Refining an antibody against the SEA domain of human transmembrane protease serine 11A

The starting design is an antibody Fv with heavy (HC) and light (LC) chains: VH: EVQLVESGGGLVKPGGSLRLSCAASGFDFSVLQMHWVRQTPEKRLEWVATIYVKNGRKYFPDSVKGRFTISRDNAKNSLYLQMNSLRAEDTAVYYCARRINVRDGPDLGALSVWGQGTTVTVSS VL: DIVMTQTPLSLSVTPGQPASISCKSSQRSKFLLLQNGLNWYLQKPGQSPQLLIYYISDRLSGVPDRFSGSGSGTDFTLKISRVEAEDVGVYYCMQVVSHPYTFGGGTKVEIK

Its target is the SEA domain of transmembrane protease serine 11A: KKEYYHGSFKILDPQINNNFGQSNTYQLKDLRETTENLVDEIFIDSAWKKNYIKNQVVRLTPEEDGVKVDVIMVFQFPSTEQRAVREKKIQSILNQKIRNLRALPINASSVQVNAMSS

Here is the predicted structure of the unmutated complex.
């Protein structure tokens, strides 16, 4: 059974507002793709690699000191266990993996994960 | 021991096709992104293709897009490069390459394992 | 496409002396996340390329600490503090900031 989770986190970038209003749609595509690949890698290198299906970045929103990422993550589980438990585990995996990544400007404290109603 | 072994290179005429194979061993092939990189006779390195695992994401430069296809068979621990409509400028040694372990960082093209290469010559 | 320009094209070094290789990109990403995508490879004679440095300055496990990477923006440098005979070969930088990923033209390092 497929389960959908909304996640969000912040990519730190002090000059983001100067860059977002430019005609740099080409670089926005690179940012989106890199972020999607990063999220893929996080779950592929986790205990839930067999359950993880895919993600899609659905929104990049400029903020004062960075970009808020909104992502939909898709998992498949054989049973209908408590989704709140899975939600907390997904958030824990993201927090752990983001903190372990070196030299990347991502705020691990900004991670939020919510199960999506059907 | 982590190992990548390419095969399938050879001499082919312009407009022809060739399929390269890369056999992987010593690691969990099913969870890592894989790449092809070629080295021209002038010793220039050119990135050729990337394939991701679960989401089917594939990336190519414009010079080969539409002519080359990358694929993987995780059950056989094998990576493939299908090359069609070959041109003289495709002459190169083709390397299969694997990204760094995910625990060392994200895949930003950091290719820590390379095969020995297989030679493709496109000539009349 | 991002063009990576390496200088010098070749370098003759007395053993034990330092070496420095420059890599300049034709453009940079405006997004900070994408600016760390600069890697360095060495291809020793008769061998496949091998990764030395990734994310500008991170040494791959097993690479001697005489190799160091630095840089920002469009300007990047690989330094070898004391060149040894085993360091001979061609060094390549590679940008992974934007598709298509591209390599520099290479810098050949030889022992004098």
């Amino acid at each position: 059974k497929k389960e959908y989770y909304h996640g969000s986190f912040k990519i730190l970038d002090p000059q983001i507002n100067n860059n977002f209003g430019q005609s740099n749609t080409y670089q926005l595509k690179d940012l989106r793709e890199t972020t999607e690949n990063l999220v893929d890698e996080i779950f592929i290198d986790s205990a839930w690699k067999k359950n993880y299906i895919k993600n899609q970045v659905v929104r990049l929103t400029p903020e004062e000191d960075g970009v808020k990422v909104d992502v939909i993550m898709v998992f498949q589980f054989p049973s209908t266990e408590q989704r709140a438990v899975r939600e907390k585990k997904i958030q824990s995996i993201l927090n752990q993996k983001i903190r372990n990544l070196r030299a990347l400007p991502i705020n691990a404290s900004s991670v939020q994960v919510n199960a999506m109603s059907s | 021991e982590v190992q990548l072994v390419e095969s399938g290179g050879g001499l082919v005429k312009p407009g022809g096709s060739l399929r390269l194979s890369c056999a992987a061993s010593g690691f969990d092939f099913s969870v890592l992104q894989m790449h092809w990189v070629r080295q021209t006779p002038e010793k220039r390195l050119e990135w050729v293709a990337t394939i991701y695992v679960k989401n089917g994401r594939k990336y190519f430069p414009d010079s080969v897009k539409g002519r080359f296809t990358i694929s993987r068979d995780n059950a056989k621990n094998s990576l493939y490069l299908q090359m069609n409509s070959l041109r003289a400028e495709d002459t190169a040694v083709y390397y299969c390459a694997r990204r760094i372990n995910v625990r060392d960082g994200p895949d930003l093209g950091a290719l820590s394992v390379w095969g020995q290469g297989t030679t493709v010559t496109v000539s009349s | 496409d991002i063009v990576m320009t390496q200088t010098p094209l070749s370098l003759s070094v007395t053993p034990g002396q330092p070496a420095s290789i420059s890599c300049k990109s034709s453009q940079r990403s405006k997004f900070l996340l994408l600016q760390n995508g600069l890697n360095w490879y060495l291809q020793k004679p008769g061998q496949s390329p091998q990764l030395l440095i990734y994310y500008i300055s991170d040494r791959l496990s097993g690479v001697p600490d005489r190799f160091s990477g630095s840089g920002s923006g469009t300007d990047f440098t690989l330094k070898i503090s004391r060149v040894e005979a085993e360091d001979v070969g061609v060094y390549y930088c590679m940008q992974v900031v934007s598709h298509p990923y591209t390599f520099g033209g290479g810098t050949k390092v030889e022992i004098k």

All structures and outcomes here come from computation, not measurement. Residues are numbered sequentially along each chain, not by an antibody scheme.

The HC faces an acidic helix: HC Arg57 forms salt bridges with target Glu36 and Asp40, and HC Arg99 with target Glu41. Nearby, HC Asp28 pairs with target Lys49. The first LC loop supplies hydrophobic contacts, with LC Phe31, Leu33 and Leu34 gathered around target Leu31.

1. HC V102Y replaces a valine resting on target Asp45, and LC L34N a leucine against target Asp30, Leu31 and Thr34. With both, engagement will likely be preserved, so the starting design remains the incumbent, the best so far. The tyrosine hydrogen-bonds to target Lys97, while the asparagine trades packing for a backbone bond to target Ala103. Gains and losses may cancel.

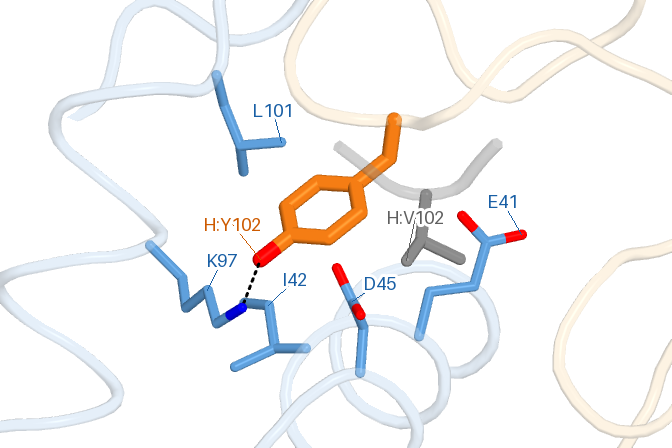
HC V102Y, with the old side chain gray, the new one orange, and target residues including Asp45, Lys97 and Leu101 blue. In every panel, a dashed line is a polar contact in that particular model; only those that persist from model to model count as bonds in the text.

2. HC Asp104 grazes target Arg102, and LC Leu32 lies against target Asp13 and Pro105. For HC D104R with LC L32S, the predicted call is better, and both are carried forward. The serine keeps those contacts and adds a hydrogen bond to the backbone of target Leu12. The new arginine makes little contact, but neighboring HC Arg103 gains a salt bridge to target Glu41. Either mutation could be responsible.

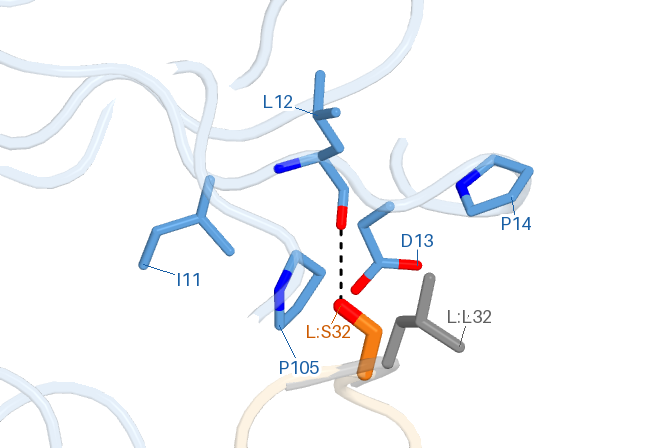
LC L32S beside target Leu12, Asp13 and Pro105.

3. HC R104E reverses a charge that skims target Leu101 and Leu104, while LC L33F enlarges a leucine against target Ile11, Leu31, Thr34 and Pro105. Against the incumbent, the pair likely ties on binding and is not kept. The pose shifts, and the glutamate finds no lasting partner. The phenylalanine covers much the same hydrophobic patch, which may explain the tolerance.

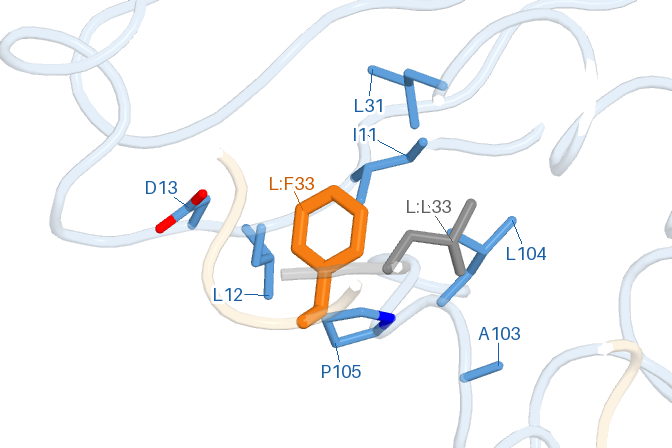
LC L33F among target Ile11, Leu31, Leu104 and Pro105.

4. HC P106Y replaces a proline against target Thr34, Leu38 and Leu104. HC D107K replaces an aspartate near target Glu41 whose backbone bonds to target Asn37. If the binder takes on both, engagement will likely be impaired. The tyrosine lies along the helix, but the lysine hardly reaches target Glu41, which loses its bonds to HC Gln33 and Arg103. Those losses may outweigh any relief of charge repulsion.

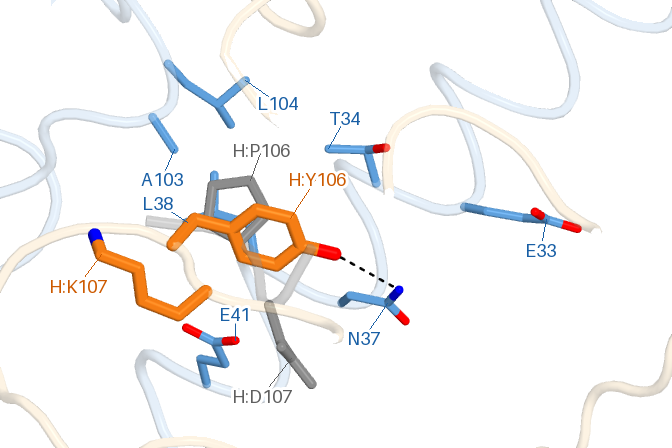
HC P106Y and D107K with target Thr34, Asn37, Leu38 and Glu41.

5. HC P106Y replaces the same proline, now alongside LC K30L, which removes a lysine touching target Asn19 and Gln27. The predicted call is worse. The leucine meets target Phe20, Asn24 and Gln27, but the tyrosine rests only on target Ala103. Losing the proline's packing and the same bonds to target Glu41 plausibly contributes.

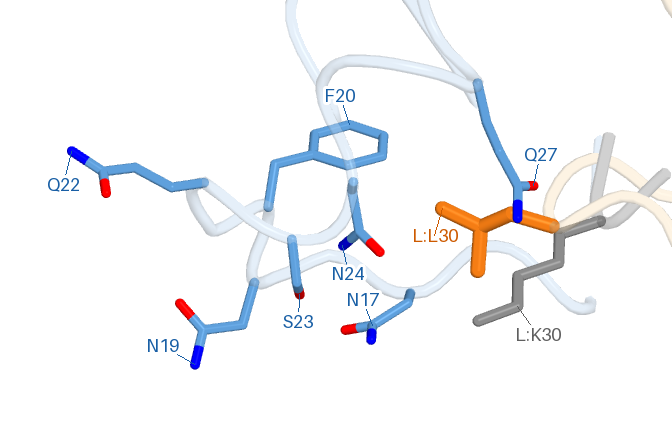
LC K30L near target Asn19, Phe20, Asn24 and Gln27.

6. This round tests HC P106Y alone, again at the contact with target Thr34, Leu38 and Leu104. Against the incumbent, it likely loses slightly on binding. The tyrosine lies against target Arg102 instead. Compact, rigid proline may suit this loop better, and the larger losses in rounds 4 and 5 suggest that the accompanying mutations add their own costs.

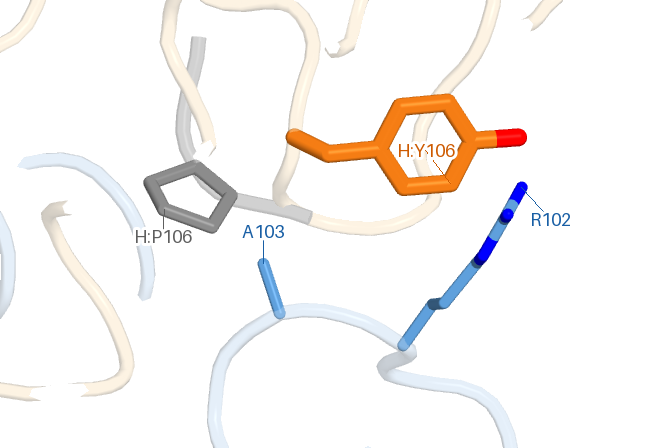
HC P106Y near target Arg102 and Ala103, with the old binder laid onto the new pose.

7. LC S32M replaces the serine that bonds to target Leu12 and Asp13. With methionine, engagement will likely be preserved, and the incumbent stays. The longer side chain gives up the bond to target Leu12 but reaches target Pro14, perhaps an even exchange. The backbone bond to target Asp13 survives.

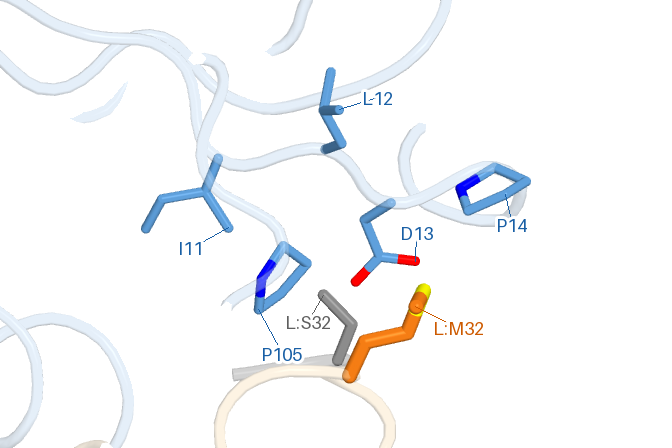
LC S32M beside target Leu12, Asp13 and Pro14.

8. HC Lys54 leans on target Ile44 and Tyr52. For HC K54V, the predicted call is better, and valine joins the incumbent. It keeps both contacts and adds one with target Asp40, while HC Arg104 gains a backbone bond to target Ala103. A short hydrophobic side chain probably fits this partly nonpolar spot without the cost of immobilizing a flexible lysine.

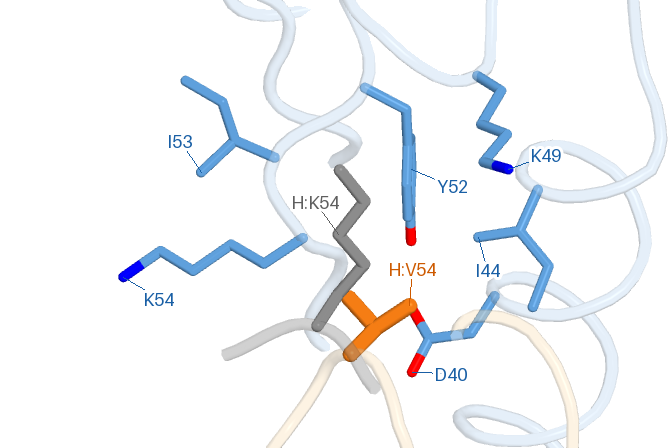
HC K54V with target Asp40, Ile44 and Tyr52.

9. HC V31D changes a valine that brushes target Ile44, and LC H99Y a histidine hydrogen-bonded to target Asp30. Against the incumbent, the pair likely loses heavily on binding. The aspartate gains a salt bridge to target Lys49, but the tyrosine retains none of the histidine's bonds. That loss is a plausible cause, though the aspartate may also contribute.

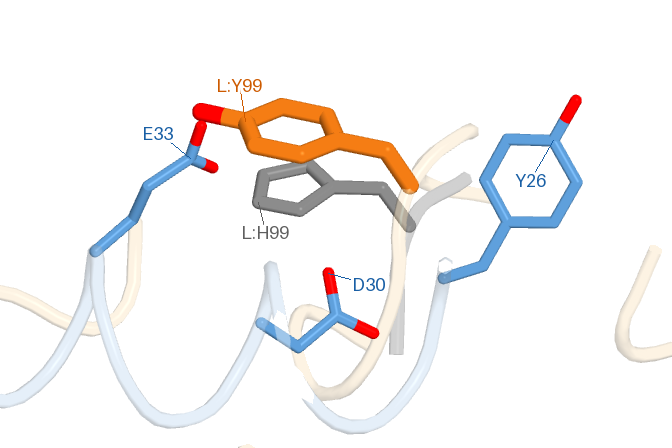
LC H99Y near target Tyr26, Asp30 and Glu33.

10. HC R103T removes an arginine that forms salt bridges with target Glu41 and Asp45. If the binder takes it on, engagement will likely be impaired. Threonine touches target Leu101 but is short and uncharged, so the loss probably reflects the missing charge pairs.

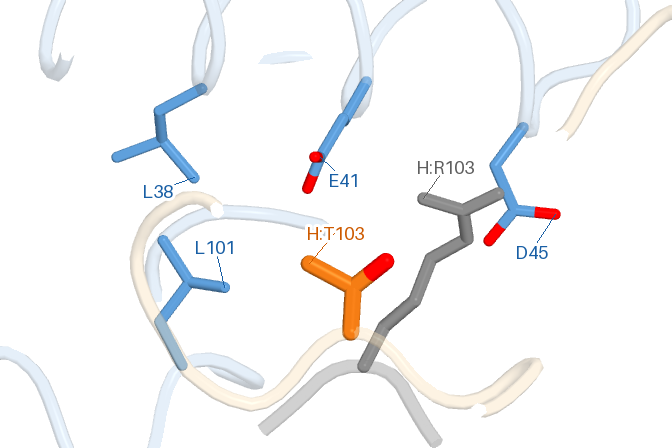
HC R103T with target Glu41, Asp45 and Leu101.

11. HC Asn55 hydrogen-bonds to target Asn37 and Asp40, whereas HC Leu111 has no consistent target contact. For HC N55R with HC L111M, the predicted call is better, and both are kept. The arginine forms salt bridges with target Glu36 and Asp40 and bonds to the backbone of target Asn55. Complementary charge is the likeliest explanation, although the methionine, still off the interface, could act indirectly.

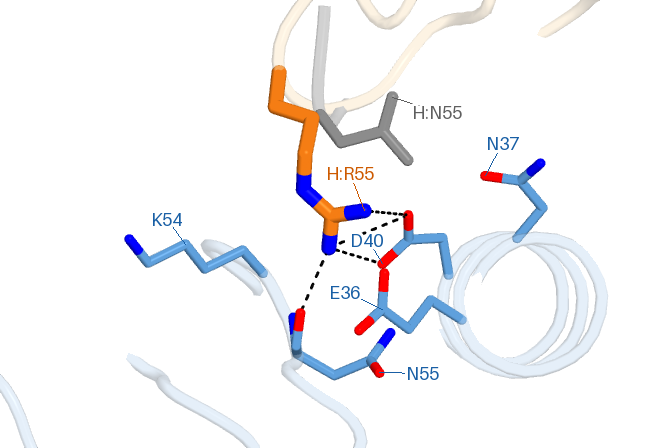
HC N55R with target Glu36, Asp40 and Asn55.

12. HC V53P alters a valine against target Ile44, and HC G105I a glycine lightly touching target Leu38, Glu41, Leu101 and Ala103. Against the incumbent, the pair likely loses on binding. Proline drops out of contact, isoleucine adds no firm packing, and HC Arg103 loses its bridge to target Glu41. Both mutations restrict the backbone and may distort their loops.

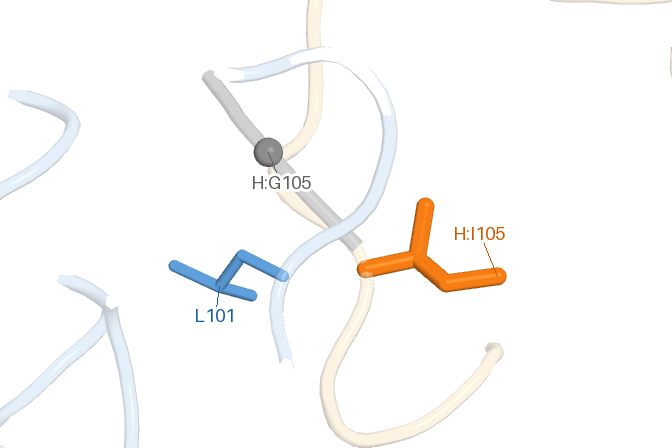
HC G105I near target Leu101, with the old binder laid onto the new pose.

13. HC P106Y and HC D107V replace the proline now resting on target Leu104 and the aspartate near target Glu41. With both, engagement will likely be severely impaired. The tyrosine packs broadly and bonds to target Asp45 and Lys97, while the valine only grazes target Ala103. HC Arg103 loses its bridge to target Glu41, and HC Arg104 its backbone bond to target Ala103, suggesting that the new contacts come at the expense of the loop's arrangement.

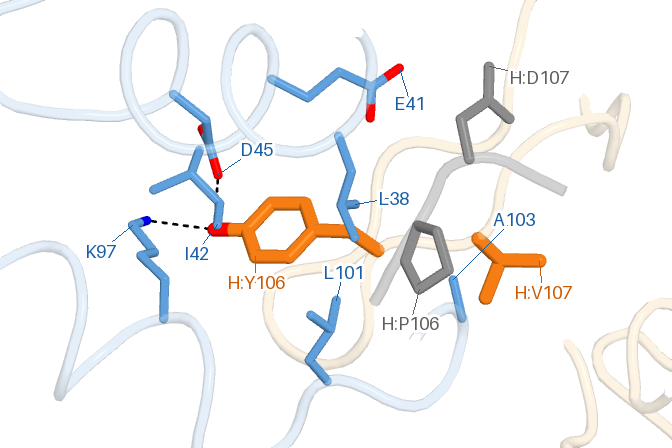
HC P106Y and D107V with target Glu41, Asp45, Lys97 and Ala103, with the old binder laid onto the new pose.

14. LC Ser32 bonds to target Leu12 and Asp13, and LC His99 to target Asp30. For LC S32Q with LC H99L, the predicted call is worse. Glutamine exchanges the bond to target Leu12 for contact with target Pro14, and leucine finds no stable partner. Since methionine makes a similar exchange harmlessly in round 7, suspicion falls on losing the histidine, though that change is never tested alone.

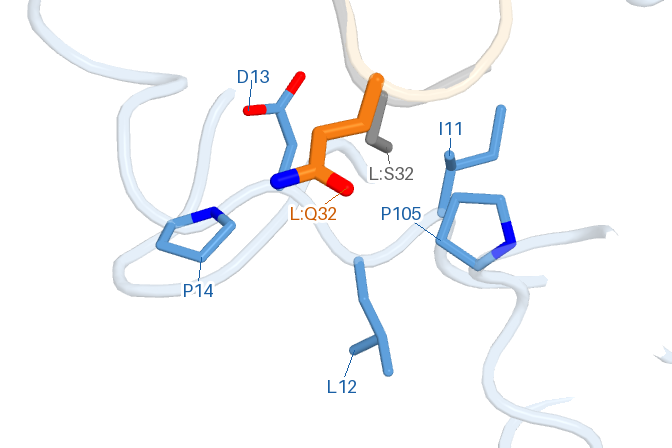
LC S32Q beside target Leu12, Asp13 and Pro14.

The best design comes from round 11 and is predicted to bind far better than the start. It carries HC K54V, N55R, D104R and L111M, plus LC L32S: VH: EVQLVESGGGLVKPGGSLRLSCAASGFDFSVLQMHWVRQTPEKRLEWVATIYVVRGRKYFPDSVKGRFTISRDNAKNSLYLQMNSLRAEDTAVYYCARRINVRRGPDLGAMSVWGQGTTVTVSS VL: DIVMTQTPLSLSVTPGQPASISCKSSQRSKFSLLQNGLNWYLQKPGQSPQLLIYYISDRLSGVPDRFSGSGSGTDFTLKISRVEAEDVGVYYCMQVVSHPYTFGGGTKVEIK

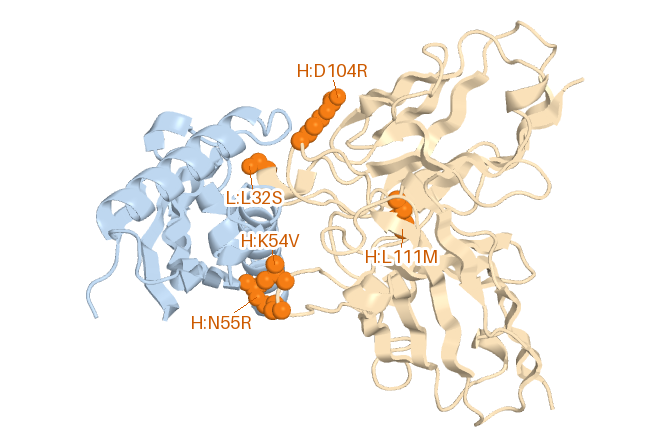
The final complex, with the target pale blue, the binder pale orange and side chains that differ from the start as orange spheres.

Against this target, the predictions favor arginines that reach the acidic helix: HC Arg55 and Arg57 around target Glu36 and Asp40, and HC Arg99 and Arg103 around target Glu41 and Asp45. Positive charge is not preferred everywhere, since a small hydrophobic valine outperforms lysine at HC position 54.

On the LC, the favored design keeps hydrophobic Phe31 and Leu33 against target Leu31, a small polar Ser32 along target Leu12 and Asp13, and His99 bonded to target Asp30.

The predictions argue against removing the charge at HC position 103 and, mildly, against tyrosine in place of HC Pro106. Paired mutations also counsel caution about replacing HC Asp107 or LC His99, or stiffening HC positions 53 and 105. New contacts appear most useful when they leave the existing polar network largely intact.